Mutating a minibinder against the tryptophan synthase alpha chain

A glutamate on a target loop, met by binder tyrosines and an arginine, was the most distinctive residue of this site on the tryptophan synthase alpha chain from Salinispora arenicola. All structures and binding effects described here were computed, and none was measured.

Target sequence: MSHIGVAFDKARAEGRAVLVGCMPAGFPTVEGSIAAMTAMVEAGVDVIEVEIPYSDPVMDGPVIQRASDIALAGGVRVADTLRIIEAVAATGVPVVTMTYWNPVEQYGVDAFARDLAAAGGTGLITPDLIPDEAQEWLAASDAHGLDRTFLVAPSSTDTRLEMTVEHCRGFVYATALMGVTGARTQASAAAPVLVSRVRGVTDLPVGVGLGTGTGAQASTVAGFADGVIVGSALIRCLLDAPSLPAGLTALRALSAELAAGVRTPAH

Starting binder, 80 residues: MKLSKEEIIKIVREKLKEVVLSYYKNEEEAERYLRKYGFNVDEYYIMSSDYGIIKIYPGEDYVRLIITKGDKVYLSYVDL

Predicted starting complex, target first:
């Protein structure tokens, strides 16, 4: 296990942001997803975000939705996701898991937290869980030493933003790419303001999900955020490739470009 | 101060493009979640939107939404 705070501390000491790379578990297959995540780590990704596939994840956009559909059609199960987490954690980088809440409830919240910790996962990003309804998760994450990452958004009121951040452990996920249709709106203008609001109430690192897909965009986000979270662009490397080896080649190249970008924060 | 129905609907309409959506198999499953957390599933406001029919379940400093679009059902929330 690598503590996610260690990754953020290291990046801060180096004058850069953490690069978080997202990939759905079981996309394109269980072994293909392990290969992809390993390739991302080798190319300079600091933290892997493993996404548990969920039907119709509309707010994540069409790329992530398609990749999740492929993983589900391939029969990925929660046990497969835990095996993937274990394999990637063995590389030595922190592995955080993103999941919608219903699958965790169906598994059993404490049982999932226990098995996640045993696999070497650091914690959960729970986009659709709010702290008001998270008592079971707060207890389970405390019992098993797991981080908790709730989302904050530009639409969060100041009162609710502070309450939400109080319950985070590890880092805060500031998102500017949420919506009923998954459409991107004024995300790039809103994100620095949101990060500033979060820093007013916590010393936790702030990661930003913004649809970043190039080293230049990563450099821009690194100028105001502690973490740059990239999903769709990395996933597209595999979706658009004629084969897994070609996709992994493209994925390594983009991961290296993004890693270079977070090392040159734009101010 | 308690917000009126009209004030809540206005806030939901303003924030709807930025809400987090959780897919549910059907409305009964989404209602089961809401009952678990103390919401009265028989007391809600209805509004129409480009994104579907929205049932708004009032809370003190946030509301829960069940959004139905075609055969798809989503659970969401809005800060007040």
């Amino acid at each position: 296990m690598s503590h996610i705070g260690v990754a953020f501390d290291k990046a801060r000491a180096e004058g850069r942001a953490v690069l978080v790379g997202c990939m759905p578990a079981g996309f394109p297959t269980v072994e293909g997803s392990i290969a992809a995540m390993t390739a991302m780590v080798e190319a300079g990704v600091d933290v892997i975000e493993v996404e548990i596939p969920y039907s119709d994840p509309v707010m994540d956009g069409p790329v992530i939705q398609r990749a999740s559909d492929i993983a589900l059609a391939g029969g990925v199960r929660v046990a497969d996701t835990l095996r993937i987490i274990e394999a990637v954690a063995a590389t030595g980088v922190p592995v955080v898991t993103m999941t919608y809440w219903n699958p965790v409830e169906q598994y059993g919240v404490d049982a999932f937290a226990r098995d996640l910790a045993a696999a070497g996962g650091t914690g959960l990003i729970t986009p659709d869980l709010i702290p008001d309804e998270a008592q079971e998760w707060l207890a389970a994450s405390d019992a098993h030493g797991l981080d908790r990452t709730f989302l904050v958004a530009p639409s969060s009121t100041d009162t609710r933003l502070e309450m939400t951040v109080e319950h985070c452990r590890g880092f805060v996920y500031a998102t500017a790419l949420m919506g009923v249709t998954g459409a991107r709106t004024q995300a790039s203008a809103a994100a620095p303001v949101l990060v500033s609001r979060v820093r007013g109430v916590t010393d936790l690192p702030v990661g930003v999900g913004l649809g970043t897909g190039t080293g230049a965009q990563a450099s821009t986000v690194a100028g105001f955020a502690d973490g740059v979270i990239v999903g769709s662009a990395l996933i597209r490397c595999l979706l658009d490739a004629p084969s897994l080896p070609a996709g992994l080649t493209a994925l390594r190249a983009l991961s290296a470009e993004l890693a270079a970008g977070v090392r040159t924060p734009a101010h | 101060m308690k917000l009126s129905k009209e004030e809540i609907i206005k806030i939901v309409r303003e924030k709807l493009k930025e809400v987090v959506l959780s897919y549910y198999k059907n409305e009964e499953e989404a209602e089961r979640y809401l009952r678990k957390y103390g919401f009265n599933v028989d007391e809600y406001y209805i509004m129409s939107s480009d994104y579907g029919i929205i049932k708004i379940y009032p809370g003190e400093d946030y509301v829960r939404l069940i959004i139905t679009k075609g055969d798809k059902v989503y659970l969401s929330y809005v800060d007040l």

That glutamate, Glu133, belonged to an acidic stretch of the target that included Asp128, Asp132 and Glu136. Elsewhere the target offered Arg160 and the nonpolar side chains of Val58, Ile130, Met178 and Val180. Each mutant was made from and compared with the baseline, the best design up to that point.

1. Alanine in place of Glu18, in the binder's first helix, left predicted affinity about the same. The glutamate had only grazed the target's Pro154, Ser155, Met178 and Gly179, and alanine still brushed all but the proline. Binder Lys15 stopped packing on Ser155. The carboxylate seemed to contribute little, and the starting design remained the baseline.

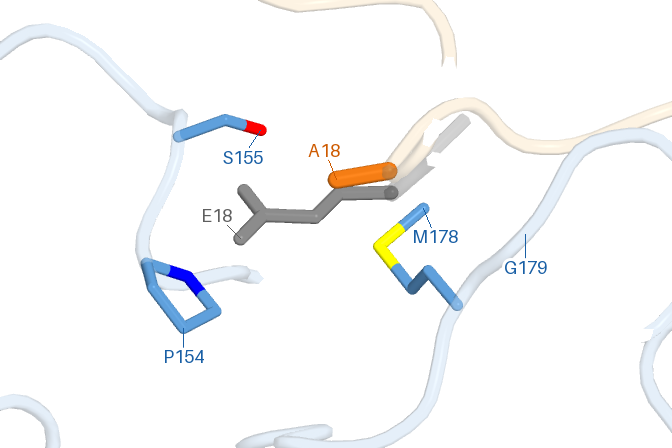
Alanine in place of Glu18 near target Pro154, Ser155, Met178 and Gly179, with the old side chain gray, the new one orange and target residues blue. Only one of the repeated predictions is pictured each time, with dashes for its possible hydrogen bonds; some don't hold up in repeat predictions, and the text doesn't count them.

2. Isoleucine in place of Leu16, in the same helix, made no real difference to predicted affinity. Both isomers lay at the fringe of the target's Val180, so moving the branch point probably had little packing to alter. Leucine stayed.

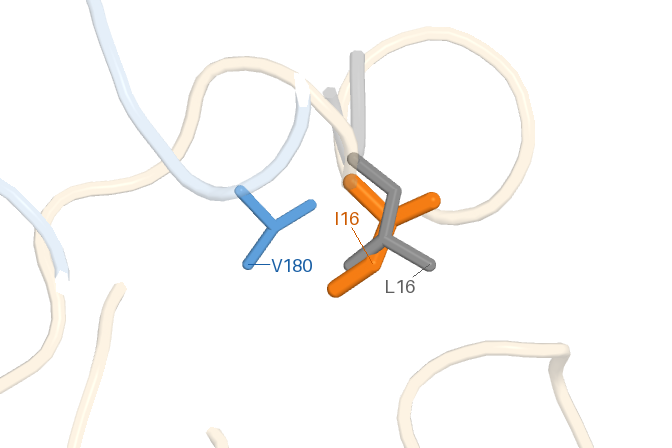
Isoleucine in place of Leu16, beside target Val180.

3. With tyrosine in place of Leu21 and aspartate in place of Tyr37, predicted affinity decreased sharply. Leu21, in a binder loop, had rested on the target's Val58 and Val180, while Tyr37, in the second helix, had packed on Glu133 and hydrogen-bonded to its backbone. The mutant could not be placed reliably, so its contacts were unknown. Crowding at the valines and repulsion from Glu133 were both plausible, but the mutations could not be judged separately. Neither was kept.

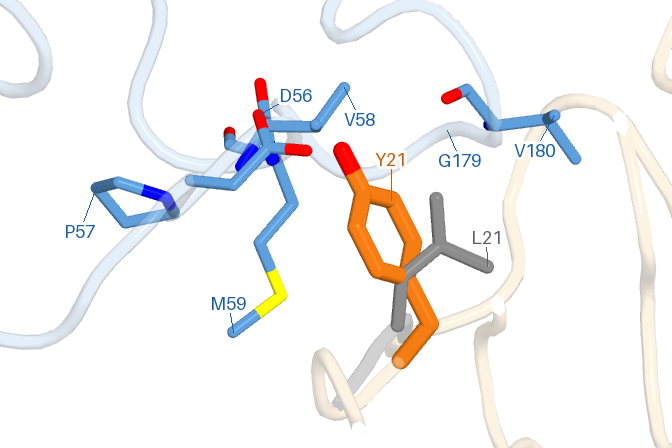
Tyrosine in place of Leu21, overlaid on the earlier design's pose, with target Asp56, Pro57, Val58, Met59, Gly179 and Val180.

4. Lysine in place of Arg64, on the binder's third strand, increased predicted affinity. Arginine had formed a salt bridge with the target's Glu133. Lysine kept the bridge and also packed against the glutamate, as did binder Tyr62. A compact amine may have fitted among the surrounding tyrosines more easily than a broad guanidinium group. This mutant became the baseline.

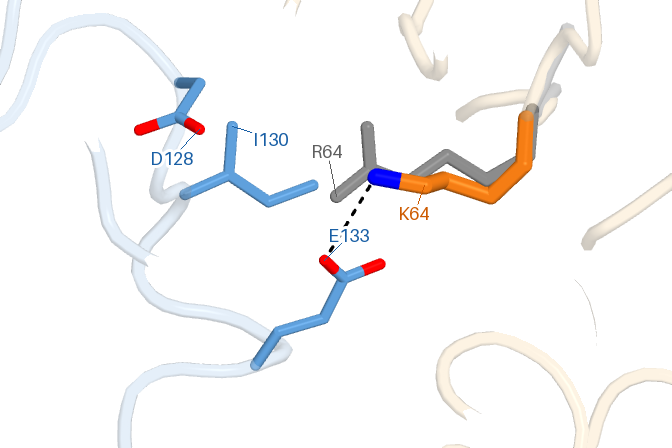
Lysine in place of Arg64, with target Asp128, Ile130 and Glu133.

5. Predicted affinity held level with lysine in place of Tyr33, in the second helix. The tyrosine had packed on the target's Glu105 and Glu133 and hydrogen-bonded to the latter. Lysine instead made a salt bridge with Glu105 and a hydrogen bond to target Asn102, which also bonded to binder Tyr24. Meanwhile, binder Tyr23 lost its packing on Tyr54 and Ser55, and Tyr37 its bond to the Glu133 backbone. Gains and losses apparently cancelled, and the baseline stood.

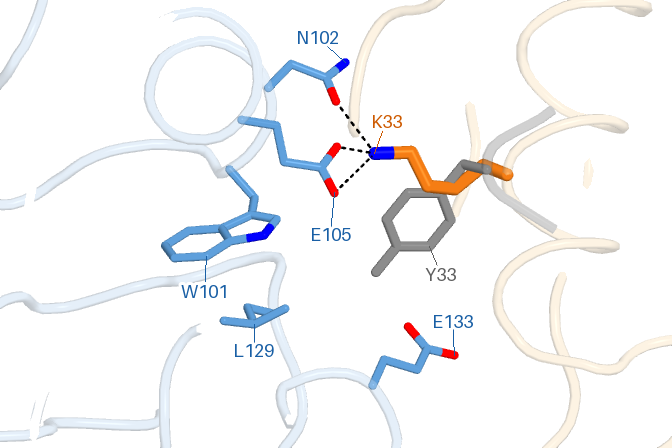
Lysine in place of Tyr33, among target Trp101, Asn102, Glu105, Leu129 and Glu133.

6. Phenylalanine in place of Leu21, together with valine in place of Lys36, decreased predicted affinity. In this baseline the leucine packed on the target's Val180, whereas phenylalanine leaned on Val58. Lys36, in the second helix, had bridged target Glu105 and Glu136, and the short, uncharged valine found no lasting partner. Binder Tyr23 also came off Ser55. Losing the salt bridges was an attractive explanation, but the ring could equally have contributed. Both mutations were dropped.

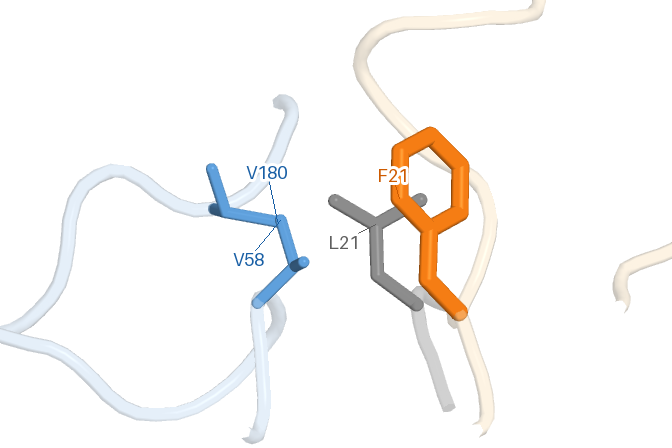
Phenylalanine in place of Leu21, with target Val58 and Val180.

7. Asparagine in place of Tyr37 left predicted affinity essentially unchanged and was not adopted. It still packed on the target's Glu133 but lacked the hydrogen bond to its backbone. Binder Asp61 also lost both its salt bridge to Arg160 and its close approach to the like-charged Asp132. The ring at position 37 thus seemed dispensable, suggesting that the third mutant had suffered from the aspartate's charge, from Tyr21, or from both.

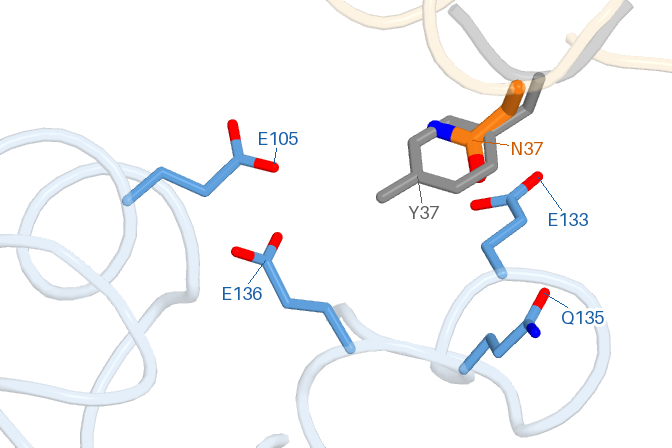
Asparagine in place of Tyr37, near target Glu105, Glu133, Gln135 and Glu136.

8. With proline in place of Tyr23, in the binder loop, predicted affinity increased. Tyrosine had packed along the target's Tyr54, Ser55 and Asp56, with a backbone hydrogen bond to Tyr54. Proline packed on target Tyr100 instead, and binder Asp79 regained a hydrogen bond to the Thr157 backbone. Because proline restricts the backbone, it may have held the loop in a suitable shape, although the contacts could not establish that. It joined Lys64 in the baseline.

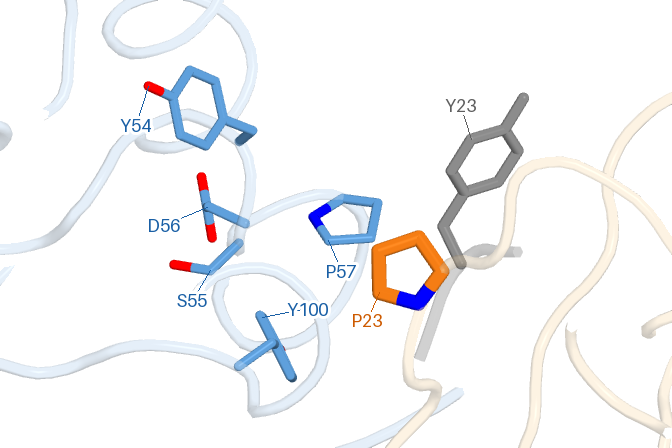
Proline in place of Tyr23, with target Tyr54, Ser55, Asp56, Pro57 and Tyr100.

9. Phenylalanine in place of Lys15, combined with glutamate in place of Leu80, brought a large decrease in predicted affinity. Lys15, in the first helix, had packed on the target's Ser155 and hydrogen-bonded to its backbone, while the terminal Leu80 had just reached Thr157. Neither replacement held a target contact, although binder Pro23 picked up a backbone bond to Tyr54. An exposed ring or a disturbed end of the binder's sheet might have been responsible. The pair was discarded.

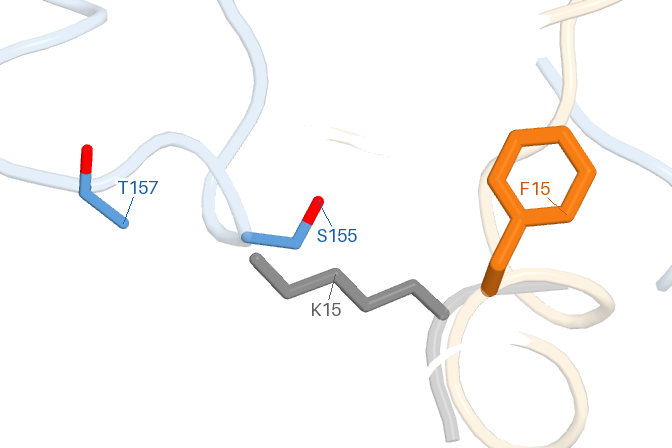
Phenylalanine in place of Lys15, near target Ser155 and Thr157.

10. Isoleucine in place of Val20, in the binder loop, had no appreciable effect on predicted affinity. It kept valine's packing on the target's Pro127, Asp128 and Met178, and its extra carbon reached Met59. The Pro23 bond to Tyr54 appeared again, but binder Lys15 let go of Ser155 and Asp79 lost its bond to Thr157. There seemed to be room for the larger side chain without a net benefit, so valine stayed.

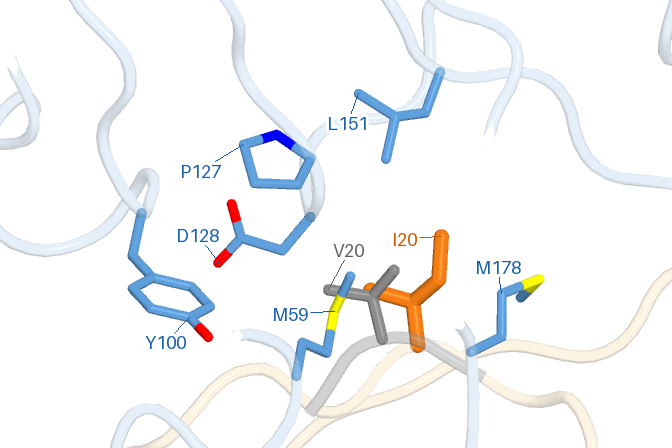
Isoleucine in place of Val20, among target Met59, Tyr100, Pro127, Asp128, Leu151 and Met178.

11. Glutamate in place of Asp61, in the loop before the third strand, also left predicted affinity about where it was. The longer acid lost the salt bridge to the target's Arg160 yet remained near Asp132. Binder Leu21 came off Val180 and Asp79 lost its Thr157 bond, while Pro23 bonded to Tyr54. A bridge so close to a like charge may have been worth little. Aspartate was retained.

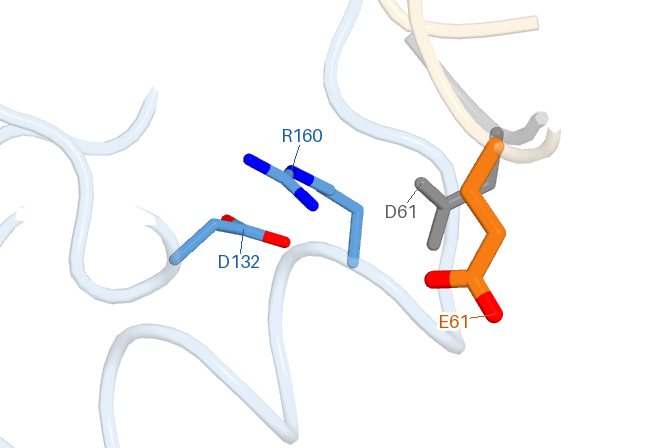
Glutamate in place of Asp61, with target Asp132 and Arg160.

12. Glutamate in place of Ile46 and lysine in place of Gly59 together increased predicted affinity. Neither position, on the binder's first strand and in a loop respectively, made steady contact with the target before or after. Elsewhere, binder Glu18 gained packing on Met178 and Pro23 bonded to Tyr54, while Tyr62 lost its hydrogen bond to Glu133. These shifts did not clearly explain the gain, which may have arisen within the binder's own fold. Both mutations entered the baseline, with neither tested alone.

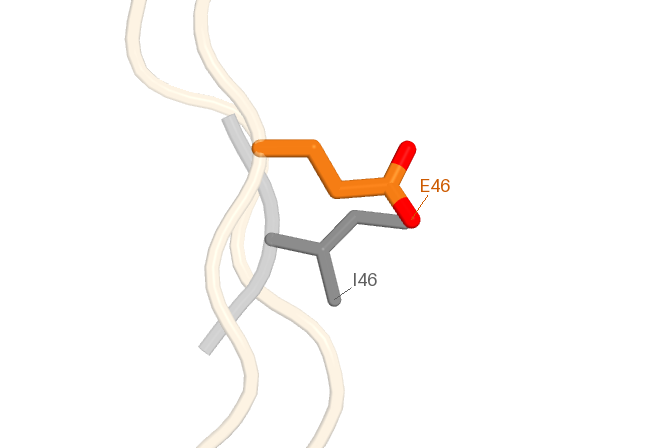
Glutamate in place of Ile46, with no target residue close enough to be drawn.

13. Histidine in place of Tyr51, in a binder loop, kept predicted affinity steady. Either ring packed on the target's Val180, although binder Glu18 lost its hold on Met178 in the mutant. The smaller ring appeared sufficient for this contact, and the baseline was unchanged.

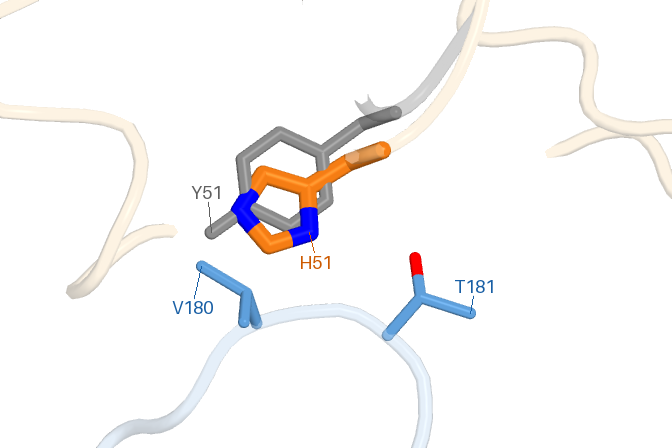
Histidine in place of Tyr51, beside target Val180 and Thr181.

14. Predicted affinity scarcely moved with threonine in place of Lys15. The shorter side chain only skimmed the target's Ser155, giving up lysine's packing and its hydrogen bond to the backbone. Losing those contacts was therefore unlikely to explain the ninth mutant, which pointed instead to the phenylalanine itself, Glu80 or their combination. Lysine stayed.

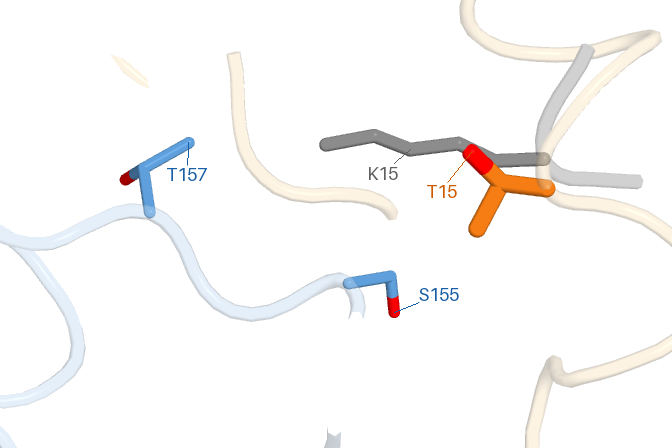
Threonine in place of Lys15, near target Ser155 and Thr157.

15. Tryptophan in place of Ser22, in the binder loop, decreased predicted affinity greatly. Serine had packed on the target's Asp128 and hydrogen-bonded to it. The indole lost that bond and pressed against Tyr100, Pro127, Asp128 and Leu151, and the pose shifted. Binder Glu18, Pro23 and Lys36 found new contacts, but Val20 left Asp128, Leu21 left Val58, and Lys15 lost its Ser155 bond. The bulky ring probably pried the loop out of position, and it was rejected.

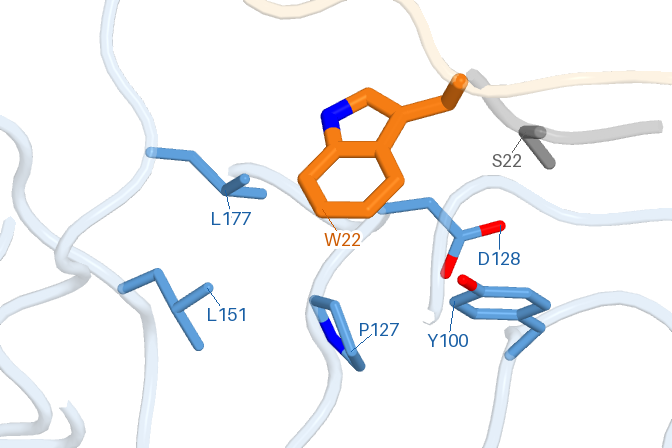
Tryptophan in place of Ser22, with target Tyr100, Pro127, Asp128, Leu151 and Leu177.

The best design overall was the twelfth mutant, carrying Pro23, Glu46, Lys59 and Lys64. Its predicted affinity was far higher than that of the starting binder, and its interface was modelled with confidence.

Final binder: MKLSKEEIIKIVREKLKEVVLSPYKNEEEAERYLRKYGFNVDEYYEMSSDYGIIKIYPKEDYVKLIITKGDKVYLSYVDL

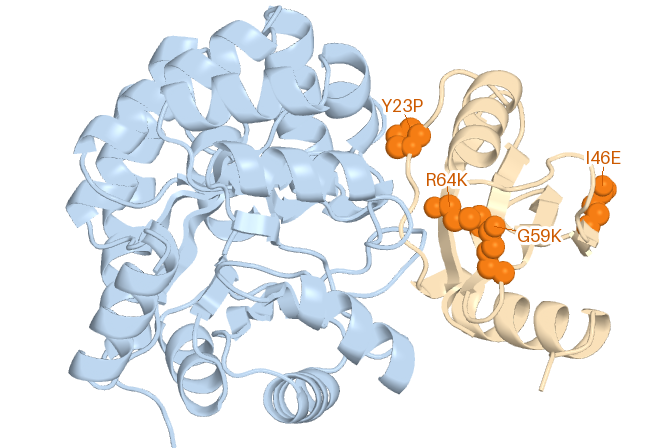
The final complex, with the target pale blue, the binder pale orange and the side chains that differed from the start as orange spheres.

The predictions favored a compact binder loop: valine or isoleucine at 20, leucine at 21 against the target's Val58 and Val180, a small hydrogen-bonding residue at 22 for Asp128, and proline at 23 beside Tyr100. The acidic patch was best met by lysine at 64, paired with Glu133, while Lys36 bridged Glu105 and Glu136. Binder Lys72 and Tyr74 at Asp56, Tyr62 and Tyr77 on Ile130, and Asp79 at Arg160 completed the interface, though none was varied. Glu46 and Lys59 were favored as a pair, and positions 15, 16, 18, 33, 37, 51 and 61 each tolerated a substitution. The clearest thing to avoid was bulk at 22. Aromatic rings at 15 or 21, acids at 37 or 80, and loss of the charge at 36 also warranted caution, though each was seen only in a double mutant.